# Mutating a nanobody against a Moraxella plasmid stabilization protein

The target was a plasmid stabilization protein from Moraxella: MNNITYTVVYEPRVLDALTEISFYYAEKGGQELADKMFDNIVMQLDKLEFMPFGCQKTDFCEDIRRMVIKTPPYLAYYTVVETQVRILELIHASKDQDLIRQKYENF

The starting nanobody, numbered sequentially along its chain, was: QVQLQESGGGLVQPGGSLRLSCAASGSFSVNASVGWYRQAPGKQREPVAISFNGQIIKYAEPVKGRFTISRDNAQNKVYLQMNSLKPEDTAVYYCWLISYETIKYSWGQGTQVTVSS

Folding the sequences together gives this model.
């Protein structure tokens, strides 16, 4: 019997966000802090390989789910297509989420 | 696995210039983030310059106006032009990248830059 395994893939804008987060923490507290924050984000997203449907769906699109990452405080929006978990956005938890709603309301 | 090799370091007098080059051993995505860090003796490694997505560039405050990062995605190379060098710029300079495929930093072995009269 085969276990279903999902592959986490990232939209390019999410790579940009990860890079900016890394640069920010490196300037604030050095490279070791930046590595820890980067690794924490990726580790949380990697959980989606096994539990892609565990996070709450957004209220504006049934196909988009939101993961809350507490440290550092970010929100990851993703969708599941076949065996892929596609990370669509990574934004700071303090940002207004209406822009995400507008972008994806007709997704 | 991408391997990075820096070159172009050396000894230079204050006010001089150096151009660092970083070659990647395989293709990296145009979406890869690449850049330069440096580490002076007894200090943590610190960011110098990064290039996102080929278009967005950030510099650390101590090097703004003096250093310029550029990249050649077709040849998988990253450059750092360092002008108006100061003794404070003395460090080992490391090339790095984050690629879509790995989502981890890849680091070069470093090249020494020494600015001394």
């Amino acid at each position: 019997m085969n276990n279903i395994t999902y592959t986490v893939v990232y939209e390019p804008r999410v790579l940009d966000a990860l890079t900016e987060i890394s640069f920010y923490y490196a300037e604030k507290g050095g490279q070791e802090l930046a590595d820890k924050m980067f690794d924490n984000i990726v580790m949380q997203l990697d959980k989606l390989e096994f539990m892609p449907f565990g996070c709450q769906k957004t209220d504006f699109c049934e196909d988009i789910r939101r993961m809350v990452i507490k440290t550092p405080p970010y929100l990851a929006y993703y969708t599941v297509v076949e065996t892929q978990v596609r990370i669509l956005e990574l934004i700071h938890a303090s940002k207004d989420q209406d822009l995400i709603r507008q972008k994806y309301e007709n997704f | 696995q991408v391997q990075l090799q820096e070159s172009g370091g050396g000894l230079v007098q204050p006010g001089g210039s150096l151009r660092l080059s970083c070659a990647a051993s395989g293709s990296f995505s145009v979406n890869a983030s690449v850049g330069w860090y440096r580490q002076a003796p007894g200090k943590q490694r610190e960011p110098v310059a990064i290039s996102f997505n080929g278009q967005i560039i950030k510099y650390a405050e101590p090097v703004k106006g003096r250093f310029t990062i550029s990249r050649d995605n077709a040849q998988n190379k990253v450059y750092l032009q360092m002008n108006s060098l100061k003794p404070e710029d003395t460090a080992v300079y490391y090339c790095w990248l984050i690629s879509y495929e790995t989502i981890k930093y890849s680091w070069g072995q470093g090249t020494q830059v020494t600015v001394s009269s």

All structures and effects on binding described here are a prediction model's presumably reasonable guesses, and none was measured.

## N53L

After N53L, the predicted affinity for the target was about the same. The binder's N53, in CDR2, had only grazed target D16. Leucine lay against target P12, L15 and D16 and hydrogen-bonded to D16 through its backbone, while binder S33 and the G54 backbone also bonded to D16. The contacts did not explain why this brought no gain, and the starting sequence remained the working design.

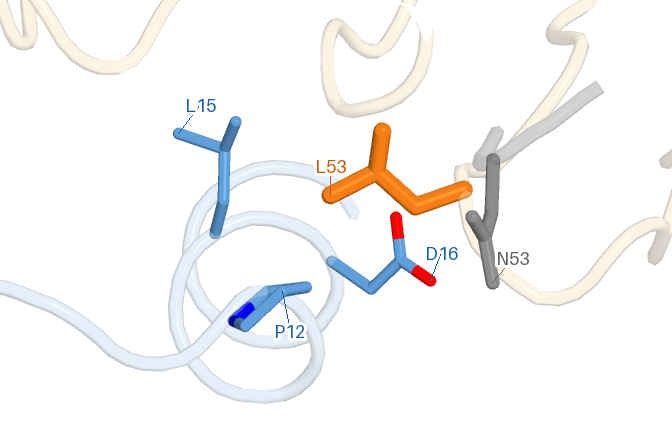
N53L beside target P12, L15 and D16, with the old side chain gray, the new one orange and target residues blue. The close-ups each come from a single predicted structure, whose polar contacts are dashed; only those that persist from model to model count as bonds in the text.

## S33P

As far as binding the target went, S33P was predicted to be beneficial. In CDR1, serine had hydrogen-bonded to target T19. Proline gave up that bond but touched both T19 and L15, so a compact nonpolar ring probably suited this patch of helix better than a hydroxyl. Elsewhere, binder Q44 reached target E32, while binder N31 left target P12 and binder F52 left T19. This became the working design.

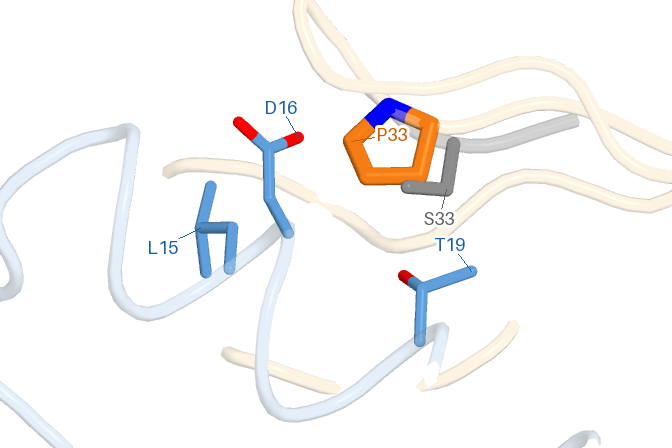
S33P with target L15, D16 and T19.

## P33A, F52D, K58S and Y59D

In the variant with P33A, F52D, K58S and Y59D, the modelled bond with the target was far weaker than in the working design. No reliable pose emerged. The mutations removed the proline and the CDR2 lysine that formed a salt bridge with target E20. They also put aspartates at 52, beside target D16 and E20, and at 59, near target E27. Charge repulsion was a plausible cause, though no mutation could be singled out, and none was kept.

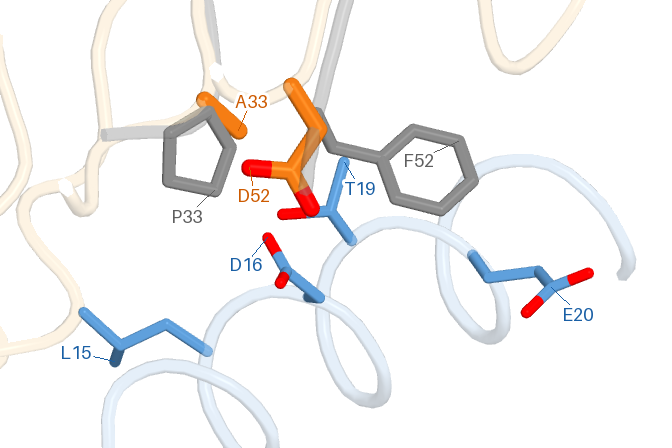
F52D and P33A, laid onto the earlier pose, with target L15, D16, T19 and E20.

## I50Y

After I50Y, the predicted affinity was lower. The CDR2 isoleucine had rested against target F23, and with tyrosine the complex could not be placed with confidence. The larger, more polar side chain may not have fitted there, and I50 stayed.

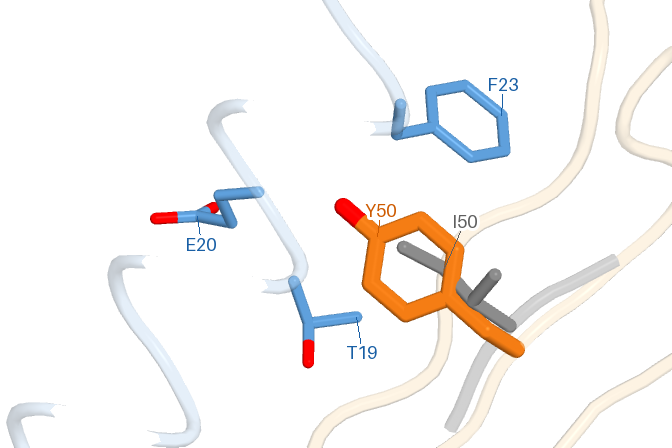
I50Y with target T19, E20 and F23.

## F52L

For binding the target, F52L was computed to be beneficial. Leucine kept phenylalanine's contacts with target D16 and E20 and added T19, while binder I103 shifted from target L15 to V42. A smaller aliphatic side chain seemed to settle more easily against this helix. L52 joined P33 in the working design.

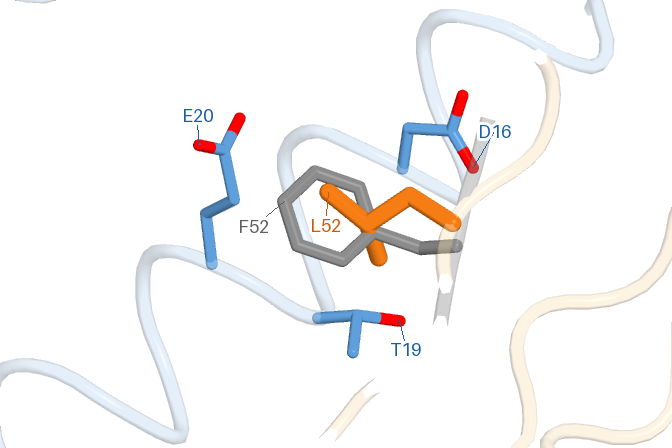
F52L with target D16, T19 and E20.

## P33A, Y59W, Y100R and I103W

With P33A, Y59W, Y100R and I103W, the predicted bond was far weaker than in the working design. The model found no convincing arrangement. In CDR3, Y100 had hydrogen-bonded to the backbone of target Y10 and leaned on L15, while I103 touched target Y10 and V42. Adding charge and bulk on this largely nonpolar surface could have been costly, as could losing P33 or enlarging residue 59. The design was dropped.

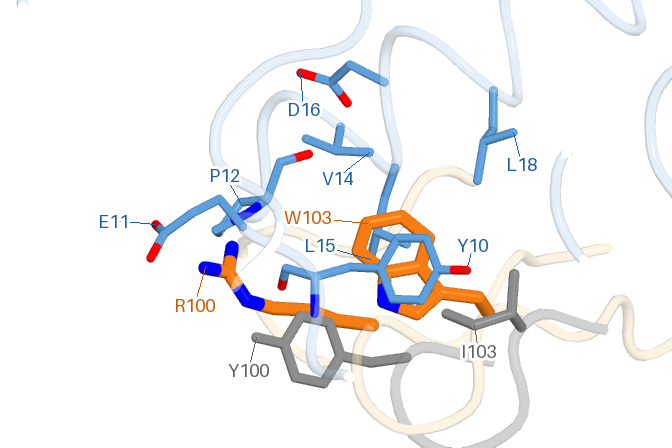
I103W and Y100R, laid onto the earlier pose, near target Y10, P12, L15 and L18.

## P33W

After P33W, the modelled affinity was much lower. Proline's seat on target L15 and T19 gave way to an uncertain pose. Tryptophan is also hydrophobic, so its size, or the loss of proline's backbone constraint, was the likelier problem. P33 was retained.

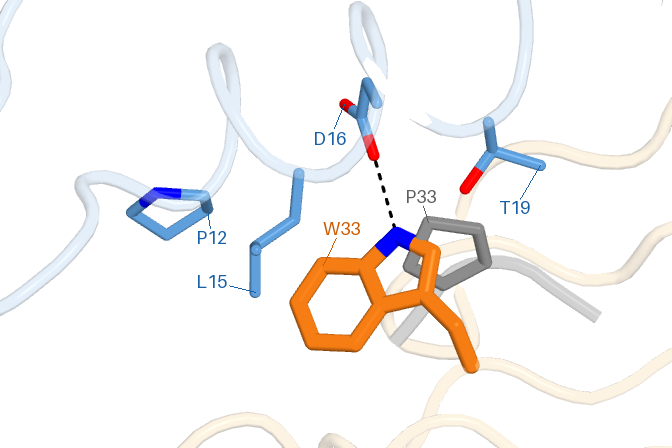
P33W with target P12, L15, D16 and T19.

## L52Y

As far as binding went, L52Y was predicted to be detrimental. Tyrosine touched the same target residues, D16, T19 and E20, so the contacts alone gave no reason. Leucine had now outdone both phenylalanine and tyrosine, suggesting that an aromatic ring fitted less well here. L52 stayed.

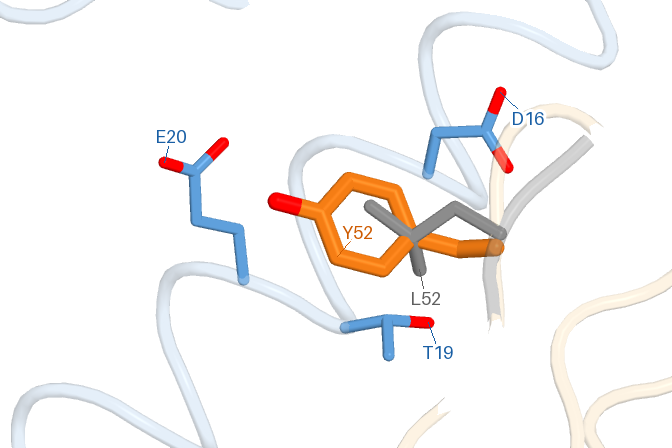
L52Y with target D16, T19 and E20.

## P33A, L52F, I103V and K104R

In the design carrying P33A, L52F, I103V and K104R, the computed bond was much weaker than in the working design. Its placement was unreliable. It undid both earlier gains and shortened the side chain touching target Y10 and V42, whereas K104, in CDR3, had had no steady contact to lose. Giving up P33 and L52 may have been enough, and the set was discarded.

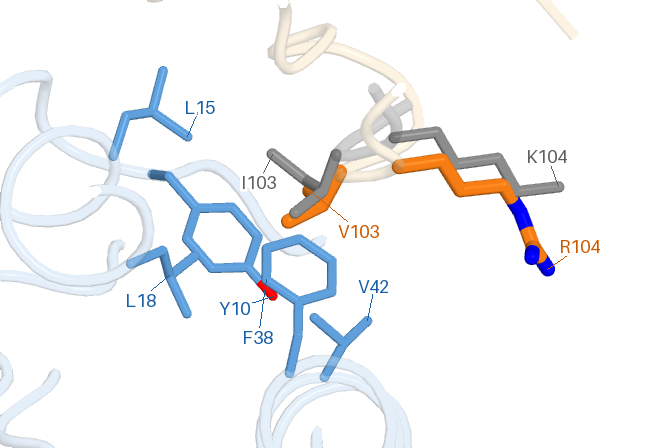
I103V and K104R with target Y10, L15, L18, F38 and V42.

## Y59F, I98T, Y100R and I103S

After Y59F, I98T, Y100R and I103S, the predicted affinity was far lower. No dependable complex formed in the model. Binder Y59 had only brushed target F23, but the CDR3 residues had covered target F38, L15, Y10 and V42. Making them polar or charged together probably stripped away too much hydrophobic packing. The working design stood.

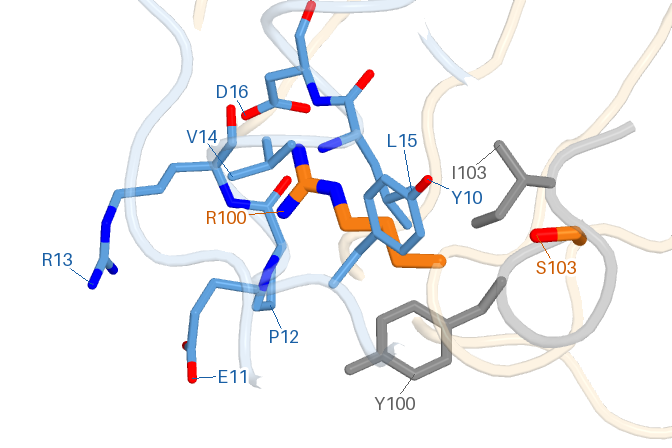
I103S and Y100R, laid onto the earlier pose, near target Y10, P12, L15 and D16.

## I50L, L52R, I98T and Y100L

For binding, the combination of I50L, L52R, I98T and Y100L was predicted to be strongly detrimental. The pose was again unresolved. Arginine might have paired with target D16 or E20, but it replaced a favorable leucine, while threonine offered target F38 less nonpolar surface and L100 lacked the tyrosine hydroxyl. These effects could not be separated from that of I50L, and nothing was carried forward.

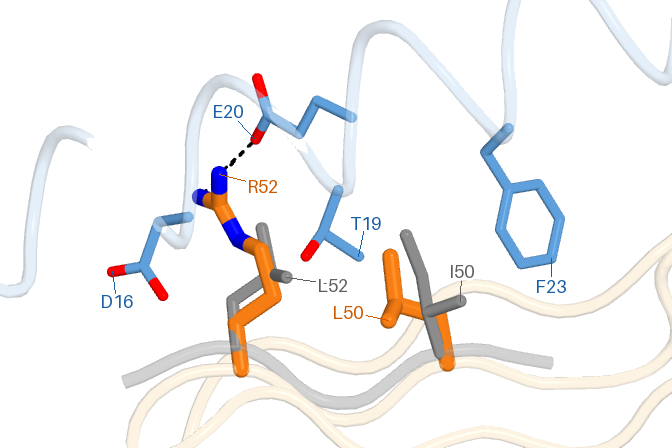
L52R and I50L with target D16, T19, E20 and F23.

## N53V, G54S, I98M and I103E

With N53V, G54S, I98M and I103E, the modelled bond was far stronger than in the working design. V53 preserved a backbone hydrogen bond to target D16, and S54 bonded to D16 through both backbone and side chain, where glycine had made no steady contact. Methionine reached beyond target F38 to L15 and L18. E103 kept target Y10 but lost V42, and binder Y105 switched its hydrogen bond from target S22 to D35.

The extra bonding to D16 and fuller hydrophobic packing were plausible contributors, though neither was isolated. All four mutations entered the working design.

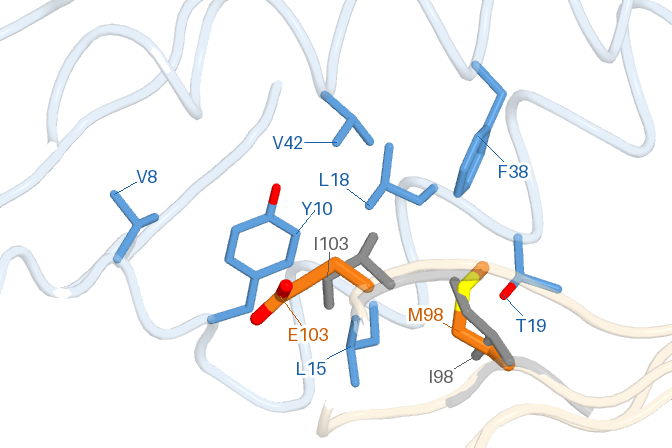
I103E and I98M with target Y10, L15, L18, F38 and V42.

## V53L

After V53L, the predicted affinity was much lower. Valine had held target D16 through its backbone, and with leucine the model lost confidence in the pose. Leucine here had been harmless in the starting sequence, so its effect presumably depended on the surrounding residues, in a way the contacts did not reveal. V53 was kept.

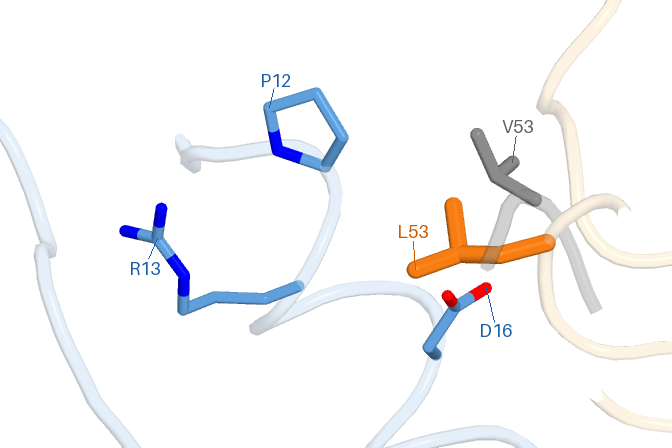
V53L, laid onto the earlier pose, with target P12, R13 and D16.

## Y100V

As far as binding went, Y100V was computed to be roughly neutral. By now Y100 lay against target P12 and L15, without its earlier hydrogen bond to Y10. Valine kept only L15, and binder P33 lost a contact with target D16. A modest nonpolar contact apparently sufficed, but the working design retained Y100.

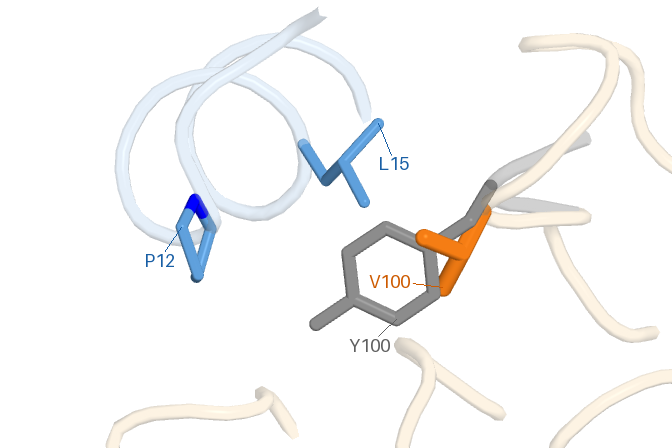
Y100V with target P12 and L15.

## I50T, L52I, K58E and Y105N

In the variant with I50T, L52I, K58E and Y105N, the predicted bond was far weaker than in the working design. It yielded no trustworthy pose. The CDR2 mutations altered the packing along target D16, T19, E20 and F23 and brought a negative charge toward that acidic stretch. Asparagine also removed the CDR3 tyrosine that touched target F38 and bonded to D35. Any of these could have mattered, and all were rejected.

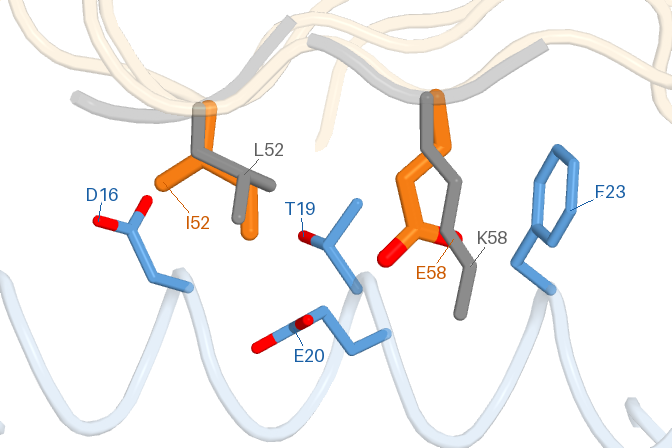
L52I and K58E, laid onto the earlier pose, with target D16, T19, E20 and F23.

## I50Y, L52D, Y59F and Y105K

After I50Y, L52D, Y59F and Y105K, the computed affinity was far lower. The binding mode was left uncertain. I50Y had already been unfavorable alone, aspartate at 52 would again face target D16 and E20, and lysine removed the ring lying on target F38. Their shares of the loss were unknown, and the working design was unchanged.

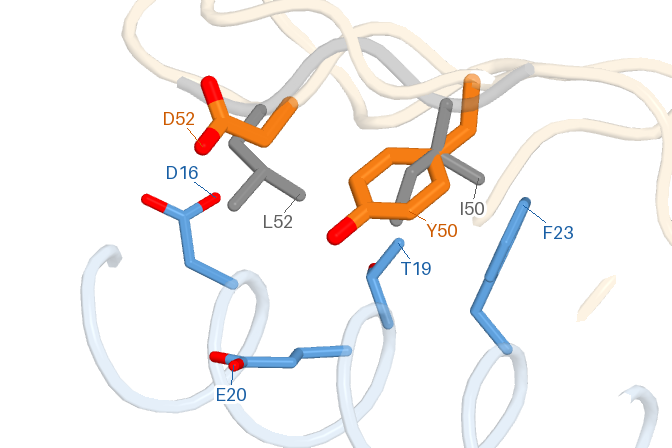
I50Y and L52D with target D16, T19, E20 and F23.

## A32S, V53L, M98L and K104R

For binding the target, A32S, V53L, M98L and K104R together were predicted to be beneficial. Residue 32, in CDR1, made no steady contact before or after. L53 lay on target P12, L15 and D16 and kept the backbone hydrogen bond, while L98 held target L15 and F38 but lost L18. Where lysine had grazed target F38, R104 rested on V42 and formed a salt bridge with D46. Binder P33, Y37 and Y100 lost touch with target D16, Q31 and P12, respectively.

The salt bridge may have helped, although K104R had also appeared in an unfavorable combination. Why leucine at 53 was tolerated again remained unclear. All four mutations were kept.

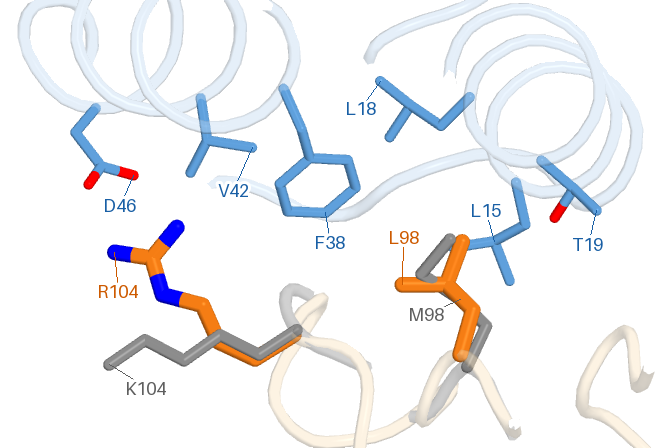
M98L and K104R with target L15, L18, F38, V42 and D46.

## The resulting nanobody

That design was the best of the run, with a confidently modelled interface and predicted binding far stronger than at the start. It differed by A32S, S33P, F52L, N53L, G54S, I98L, I103E and K104R.

Its sequence was: QVQLQESGGGLVQPGGSLRLSCAASGSFSVNSPVGWYRQAPGKQREPVAISLLSQIIKYAEPVKGRFTISRDNAQNKVYLQMNSLKPEDTAVYYCWLLSYETERYSWGQGTQVTVSS

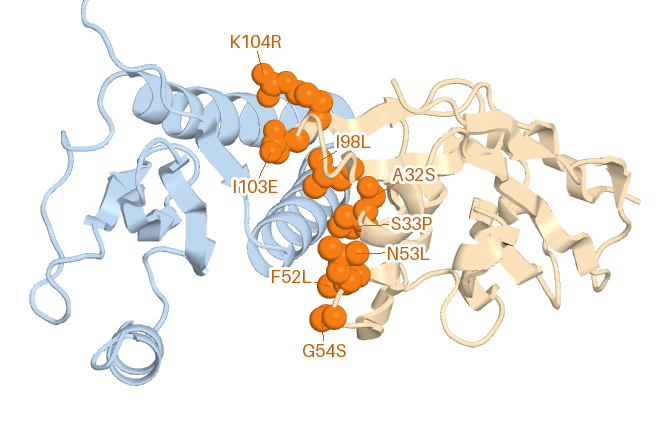
The final complex, with the target pale blue, the binder pale orange and side chains differing from the start as orange spheres.

## What the predictions favored

The predictions favored compact nonpolar side chains along the target helix running from L15 to F23: proline at binder position 33, isoleucine at 50 and leucine at 52. These preferences had the clearest support, from single mutations. In CDR3, the better designs placed methionine or leucine at 98 against target L15 and F38, while tyrosine or valine served at 100. Framework residues P47, Q44 and W107 extended the interface over target F23 to E32.

Around this packing, the best design met the target's acidic residues with complementary partners: S54 and the backbone of 53 for D16, K58 for E20, Y105 for D35 and R104 for D46. None of these bonds was tested in isolation.

The predictions argued against tryptophan at 33, tyrosine at 50 and aromatic rings at 52. Less directly, they disfavored acidic residues at 52 and 58 and making several CDR3 contacts polar at once, although E103 was accommodated. Leucine at 53 was neutral, very costly or part of a gain depending on the design, so it had to be judged afresh in each.